Designing a minibinder against a bacterial NAD(P)H-dependent oxidoreductase

The surface that the binder covers on this bacterial NAD(P)H-dependent oxidoreductase is built from several loops and the helices beside them, and it mixes aromatic, polar and charged residues. All structures and binding outcomes described here are computed, and none comes from an experiment.

The target sequence is: MTVTQKENFDLVNSLNWRYATKKFDSSRKLDAAVYKQLEDALRLSASSFGLQPWKFVVVTDPKIKAQMPAFSWGQTQPEECSHLVVICRIAELTEQYIDKYVSHIAGARGVPVESLESYAGMMKGFLQRPGDKTHWMEKQCYIALGTLLTAAAALGVDACPMEGFDAEAYDRILGLPEKGCHSVVVCPLGYRAADDKYAQLAKVRFDADDVVIRV

The starting minibinder is: SSRAALRREYQQARELLRALIEAGDPEDQAELKRALMRAAFKAYRRAVDLDGDDDPDPEPAEDSFSGPSIRNSEEAVEWARAFLERLREKLEQ

Modelled complex:
Amino acid sequence: MTVTQKENFDLVNSLNWRYATKKFDSSRKLDAAVYKQLEDALRLSASSFGLQPWKFVVVTDPKIKAQMPAFSWGQTQPEECSHLVVICRIAELTEQYIDKYVSHIAGARGVPVESLESYAGMMKGFLQRPGDKTHWMEKQCYIALGTLLTAAAALGVDACPMEGFDAEAYDRILGLPEKGCHSVVVCPLGYRAADDKYAQLAKVRFDADDVVIRV
Amino acid sequence: SSRAALRREYQQARELLRALIEAGDPEDQAELKRALMRAAFKAYRRAVDLDGDDDPDPEPAEDSFSGPSIRNSEEAVEWARAFLERLREKLEQ
């Protein structure tokens, strides 16, 4: 019996294998069990304070996916993919959101909410600093994207992170403001088409000595 | 030929850019922005494919996030103007 590298998770091999998929095989869909693991990977993503200022909108309805290329600069991956993940920020970071999160921590740890007063104060202090928190929330969404890309690679699932889309149109089509969120970045999930030329390209990265500083 | 197709796509995108700049009606601008971005990105992909056909390597980054991030009509015009100028120079040799 020959055990392939895919049966034993090899992080570097998986990261070399993945790329930003440009064509998906629309006849192939993720198994429900495989998709569930990717959904869990999104939920388990780290965030600043653990505040998780995101929602994940997952589109599988072919009628909705068919609308998306017109609002993605003509890119067809949103239609061709198995699952279209729209990574969203929450509409606004508020004290009520922080209080809800602190209450959730207290419940999960089995402690009184009062024992978390200093942590809550720290987060509310951050909220009170001048400036719009949208940029900060978008950074958290990109952590979730990075987690998704790595998890997909580990499971042999292709993914295409996309910034080329009309966010206002995605928000309207998907009813995101009514769900309390706004689109940040999009990631079609599925399996590469046999004729995706980009699958054959060498991975391009700067040399380690140029980008890794060891102290 | 692929080069002739690229010239046609360039010209189509150029016309849409002019129309977007001249549009006064916000609804027309939104529709023209979407059309411009589709046409310009199509021309970009063909230009990339054409480079690959004529040269042994390299293709553009295989792992770049797909599509330009453009939030409004001003950003669309700025991106398209710069890209189409580069493409015009390429087509004229």

Each round makes replacements in the best design so far, called the parent, and compares the result with it.

Round 1 makes A30K in the binder's second helix and E59S and S69M in its loop. The starting design cannot be placed reliably on the target, so the old contacts are unknown. Owing to these replacements, the predicted complex strengthens greatly. K30 forms a salt bridge with target E168, M69 rests against target E163, and S59 grazes target Y198. The charge pair and the larger methionine may both help, though their effects cannot be separated. The variant becomes the parent.

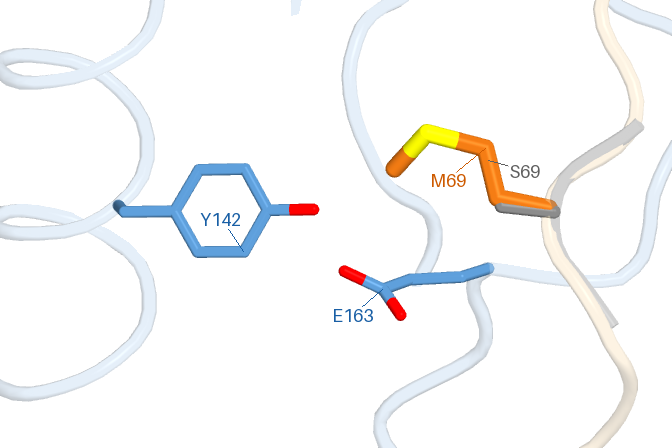
S69M beside target Y142 and E163, with the old side chain gray, the new one orange and target residues blue. The close-ups each come from a single predicted structure, whose polar contacts are dashed; the text counts only contacts that most of the models share.

Round 2 tries F41H, F65V and M69S. In the parent, F41 lies against target W73 and Q75, F65 against target Y142, L145, P161 and E163, and M69 against target E163. When these replacements are introduced, the modelled complex is far weaker. No reliable pose remains, plausibly because each change gives up hydrophobic surface. The parent stays.

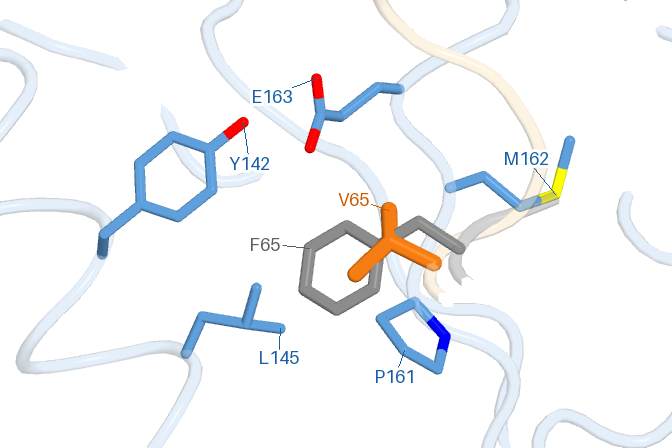
F65V among target Y142, L145, P161, M162 and E163.

Round 3 makes R14E, A61E and E62K. R14, in the first helix, has no lasting contact, and A61 only brushes target Y198. E62 contacts target Y19, A20, L201 and V204 and pairs with target K203 and R205. In silico, the set should raise affinity, and it is kept. E61 takes over the salt bridge to R205 and the hydrogen bond to the V204 backbone, while K62 lies along target Y19 and Y198 and bonds to the backbone of target A199 and L201. E14 makes no steady contact. Moving the acid by one position seems to preserve a charge pair while letting lysine reach backbone carbonyls.

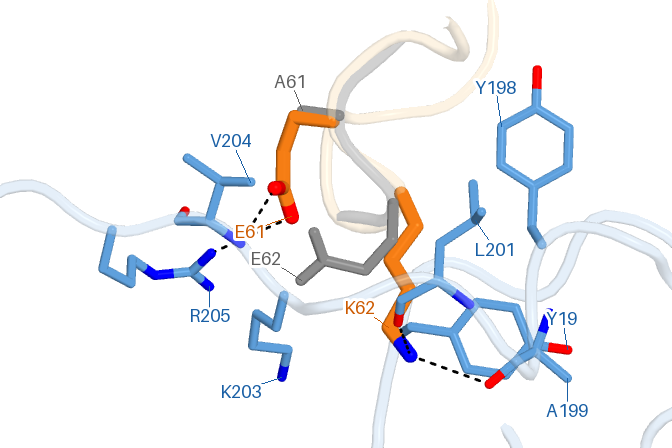
A61E and E62K with target Y19, Y198, L201, K203, V204 and R205.

Round 4 tries S66A in the loop. The serine hydrogen-bonds to target Q75 and Q77, touches target M162, and pairs its backbone with target P161, E163 and G164. Relative to the parent, predicted binding persists about unchanged. Alanine loses only the bonds to the glutamines, which suggests that the hydroxyl adds little. The parent retains S66.

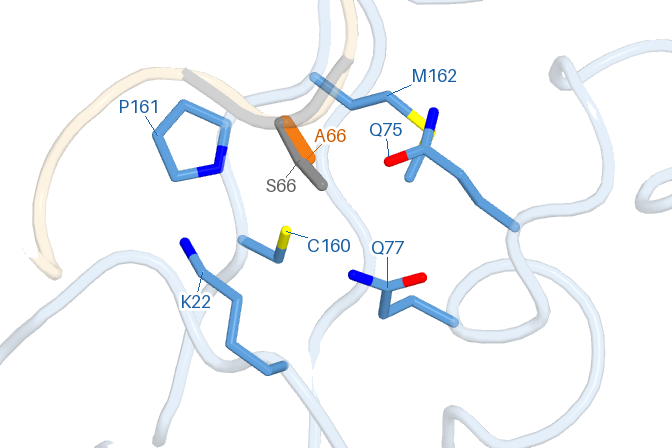
S66A near target Q75, Q77, P161 and M162.

Round 5 makes Q12T in the first helix, where the glutamine has no lasting contact with the target. The replacement leaves the design a stronger predicted binder, and it is carried forward. Threonine has no steady partner either, so the contacts do not explain the gain.

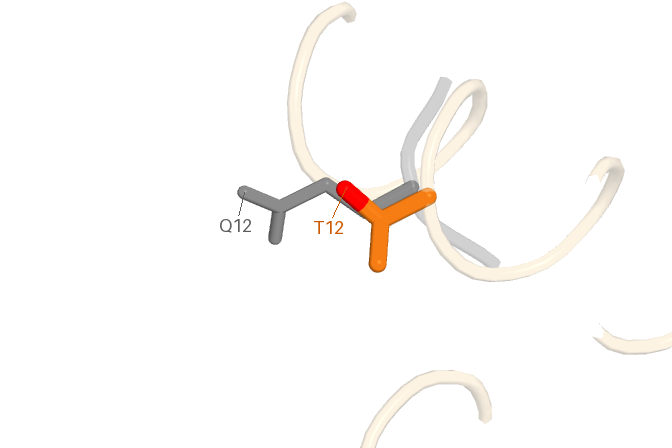
Q12T, with no target residue near enough to draw.

Round 6 tries K30R, E61D and I70M. K30 pairs with target E168, E61 engages target V204 and R205, and the loop residue I70 leans on target W73. The variant is predicted to be strongly affinity-lowering and is set aside. D61 and M70 keep their partners, but R30 loses the salt bridge, and binder R34 and R38 stop packing against target D166 and A70, respectively. The second helix may sit less well, even though each replacement is chemically conservative.

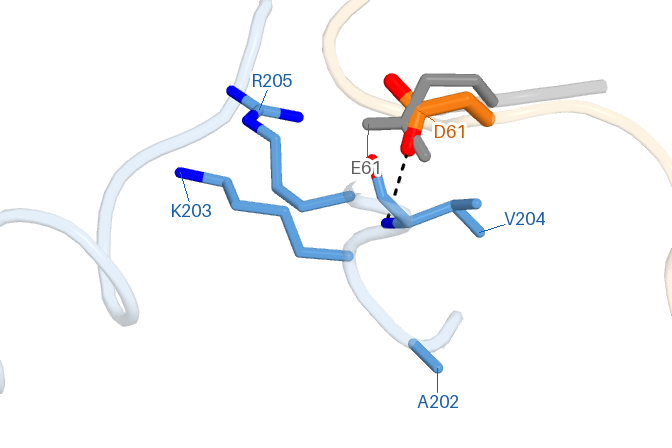
E61D beside target A202, K203, V204 and R205.

Round 7 makes E61V, K62H and S66N. E61 holds target V204 and R205, K62 bonds to the backbone of target A199 and L201, and S66 bonds to target Q75 and Q77. Owing to these replacements, the computed complex weakens sharply, and the parent stays. V61 loses both partners and H62 loses the bond to A199, while N66 bonds to target K22 and Q75. Valine cannot form a salt bridge and histidine has less reach than lysine, which may account for the loss.

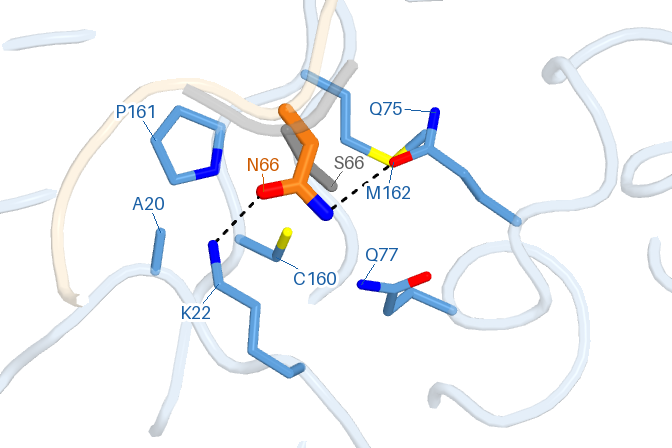
S66N near target A20, K22, Q75, Q77, C160 and M162.

Round 8 tries D57E, P58V and S66N. D57 skims target L201, P58 has no steady partner, and S66 bonds to target Q75 and Q77. When these loop replacements are introduced, the predicted complex is tighter, and all are kept. E57 and V58 gain no contacts, but N66 bonds to target K22 as well as both glutamines and adds packing against target Q75 and C160. Binder P60 also settles against target Y198. The amide probably suits this polar site, although no round tests it alone. Its presence here suggests that the loss in round 7 arises at position 61 or 62.

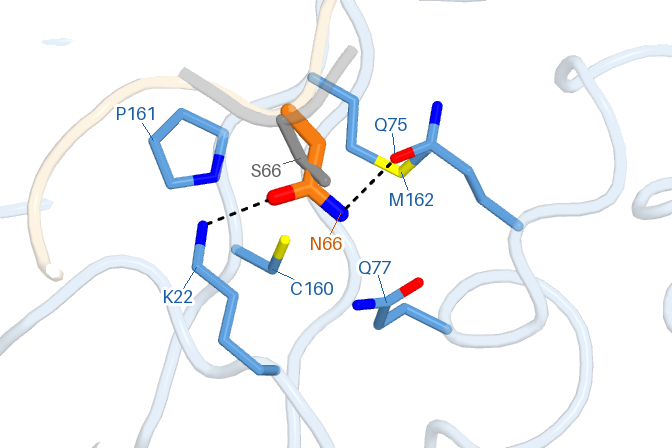
S66N with target K22, Q75, Q77, C160, P161 and M162.

Round 9 makes K33G, F41L and K62L. K33, in the second helix, pairs with target D166, F41 covers target W73 and Q75, and K62 lies along target Y19 and Y198 while bonding to nearby backbone. In silico, the set should lower affinity greatly, and it is discarded. The binder no longer has a dependable placement. Glycine removes a charge and can loosen a helix, and leucine offers neither an aromatic ring nor an amino group, so any of the changes could contribute.

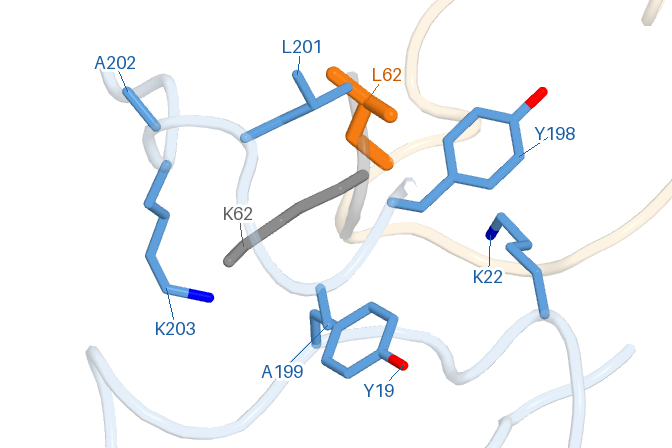
K62L with target Y19, Y198, A199, L201 and K203.

Round 10 tries M37L, E57F and F65Y. M37, in the second helix, touches target W73, E57 skims target L201, and F65 sits among target Y142, L145, P161 and E163. Relative to the parent, predicted binding deteriorates markedly, so nothing is kept. L37 and Y65 retain their neighbours, F57 finds no steady partner, and the second helix loses contacts with target D166 and A70. The tyrosine hydroxyl may fit poorly in a largely nonpolar site, but the contacts do not single out a cause.

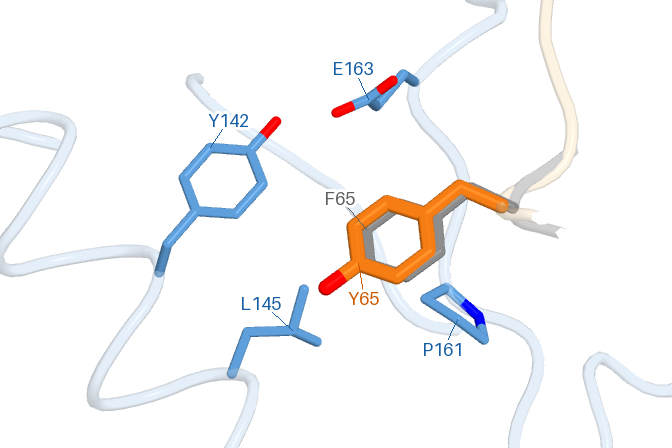
F65Y among target Y142, L145, P161 and E163.

Round 11 makes E61R alone. The glutamate lies against target K203 and V204 and pairs with target R205. The replacement leaves the design a much weaker predicted binder, and E61 stays. The pose shifts: R61 turns to target Y198, close to the like charge of target K22, and binder K33 and R34 lose their salt bridges to target D166. A positive side chain appears ill suited to this spot in a basic patch, with effects reaching the second helix.

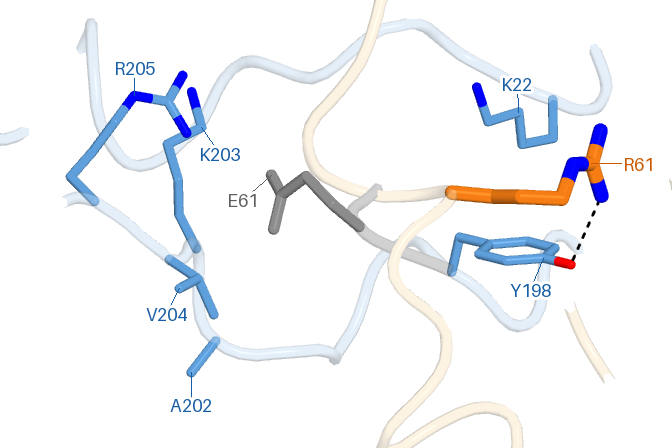
E61R with target K22, Y198, K203, V204 and R205.

Round 12 tries E61D, D63N and F65L. E61 pairs with target R205, D63 forms salt bridges with target R18, K203 and R205, and F65 nestles beside target Y142 and L145. The variant is computed to be strongly affinity-lowering and is dropped. No trustworthy pose emerges. Neutralizing D63 among so much positive charge is a likely cost, though the shorter acid and the missing ring may matter too.

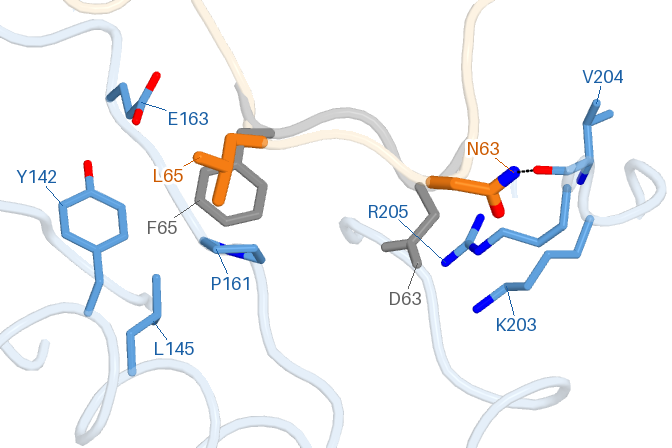
D63N and F65L with target Y142, L145, P161, K203 and R205.

Round 13 makes S59A, D63H and M69K. S59 grazes target Y198 and L201, D63 pairs with target R18, K203 and R205, and M69 rests on target E163. Owing to these replacements, the modelled complex weakens greatly, and the parent stands. H63 hydrogen-bonds to R205 and nearby target backbone but forms no salt bridge. K69 still touches E163, and A59 has no lasting contact. Hydrogen bonds at position 63 seem a poor substitute for charge.

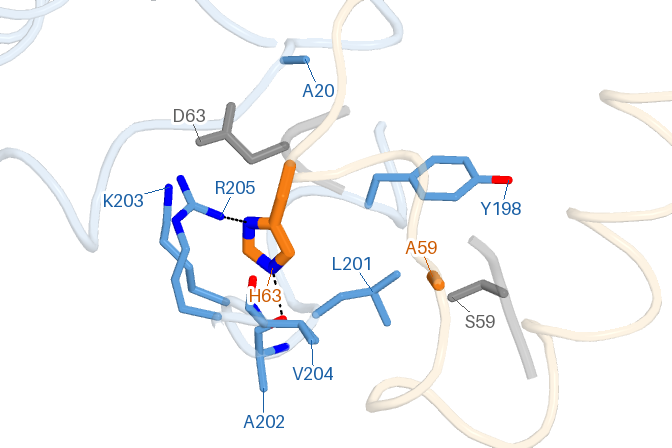
D63H and S59A with target A20, Y198, L201, K203 and R205.

Round 14 tries K62W, D63W and M69N. K62 runs along target Y19 and Y198, D63 faces target R18, K203 and R205, and M69 touches target E163. When these replacements are introduced, the predicted complex is far weaker, and they are rejected. The binder cannot be positioned with confidence. Adjacent tryptophans probably crowd the site, besides removing the charged groups.

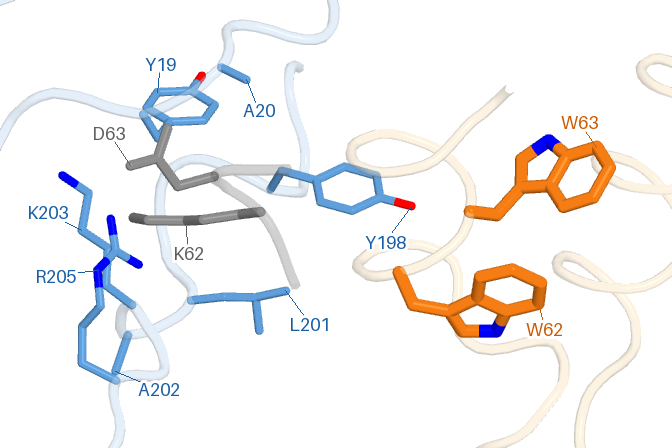
K62W and D63W laid onto the parent's pose, near target Y19, Y198, K203 and R205.

Round 15 makes F41H, K62Q and N66S. F41 covers target W73 and Q75, K62 lies against target Y19 and Y198, and N66 bonds to target K22, Q75 and Q77. In silico, the set should lower affinity greatly, so the parent stays. H41 leaves W73 for target G74, Q62 bonds to the Y198 backbone but no longer packs against that residue, and S66 loses K22. Reduced packing against the target's aromatic residues may compound the loss of the asparagine.

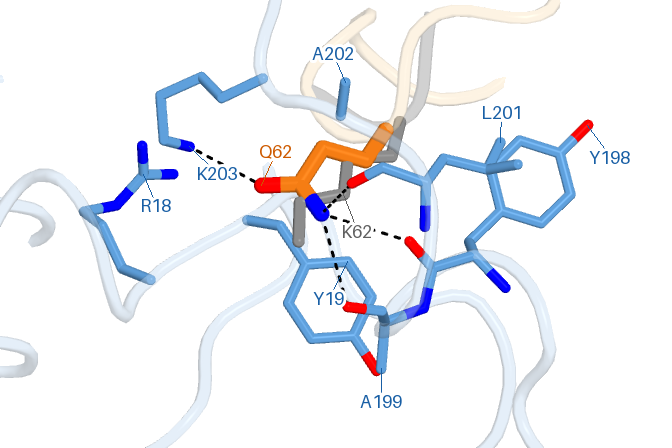
K62Q with target Y19, Y198, L201, A202 and K203.

The best design is therefore the one from round 8, which is predicted to bind far better than the start. It carries Q12T, R14E, A30K, D57E, P58V, E59S, A61E, E62K, S66N and S69M.

Its sequence is: SSRAALRREYQTAEELLRALIEAGDPEDQKELKRALMRAAFKAYRRAVDLDGDDDPEVSPEKDSFNGPMIRNSEEAVEWARAFLERLREKLEQ

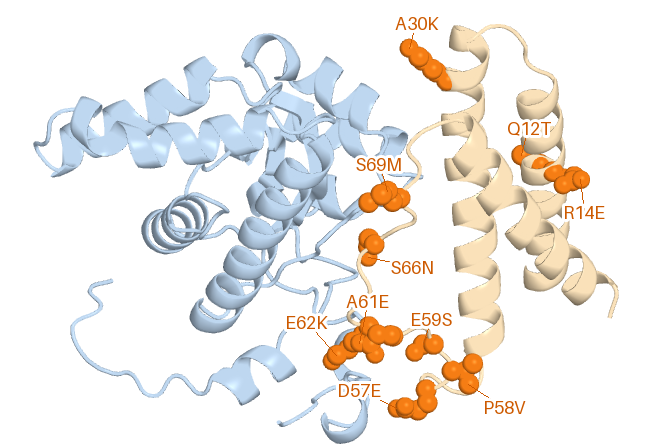
The final complex, with the target pale blue, the binder pale orange and side chains that differ from the start as orange spheres.

The predictions favor a binder that grips this target with a loop and a helix. In the loop, they favor glutamate at 61 and aspartate at 63 facing the basic patch of target R18, K203 and R205, and lysine at 62 stretching past target Y19 and Y198 to backbone carbonyls. They also favor phenylalanine at 65 against target Y142, L145 and P161, asparagine at 66 among target K22, Q75 and Q77, and methionine at 69 against target E163. In the helix, basic K30, K33 and R34 meet target E168 and D166, while hydrophobic M37 and F41 join the binder's P68 and I70 around target W73.

The clearest change to avoid is arginine at binder position 61. The predictions also disfavor variants that remove the charge at 62 or 63 or replace the phenylalanine at 41 or 65, although those lessons rest on replacements made in groups.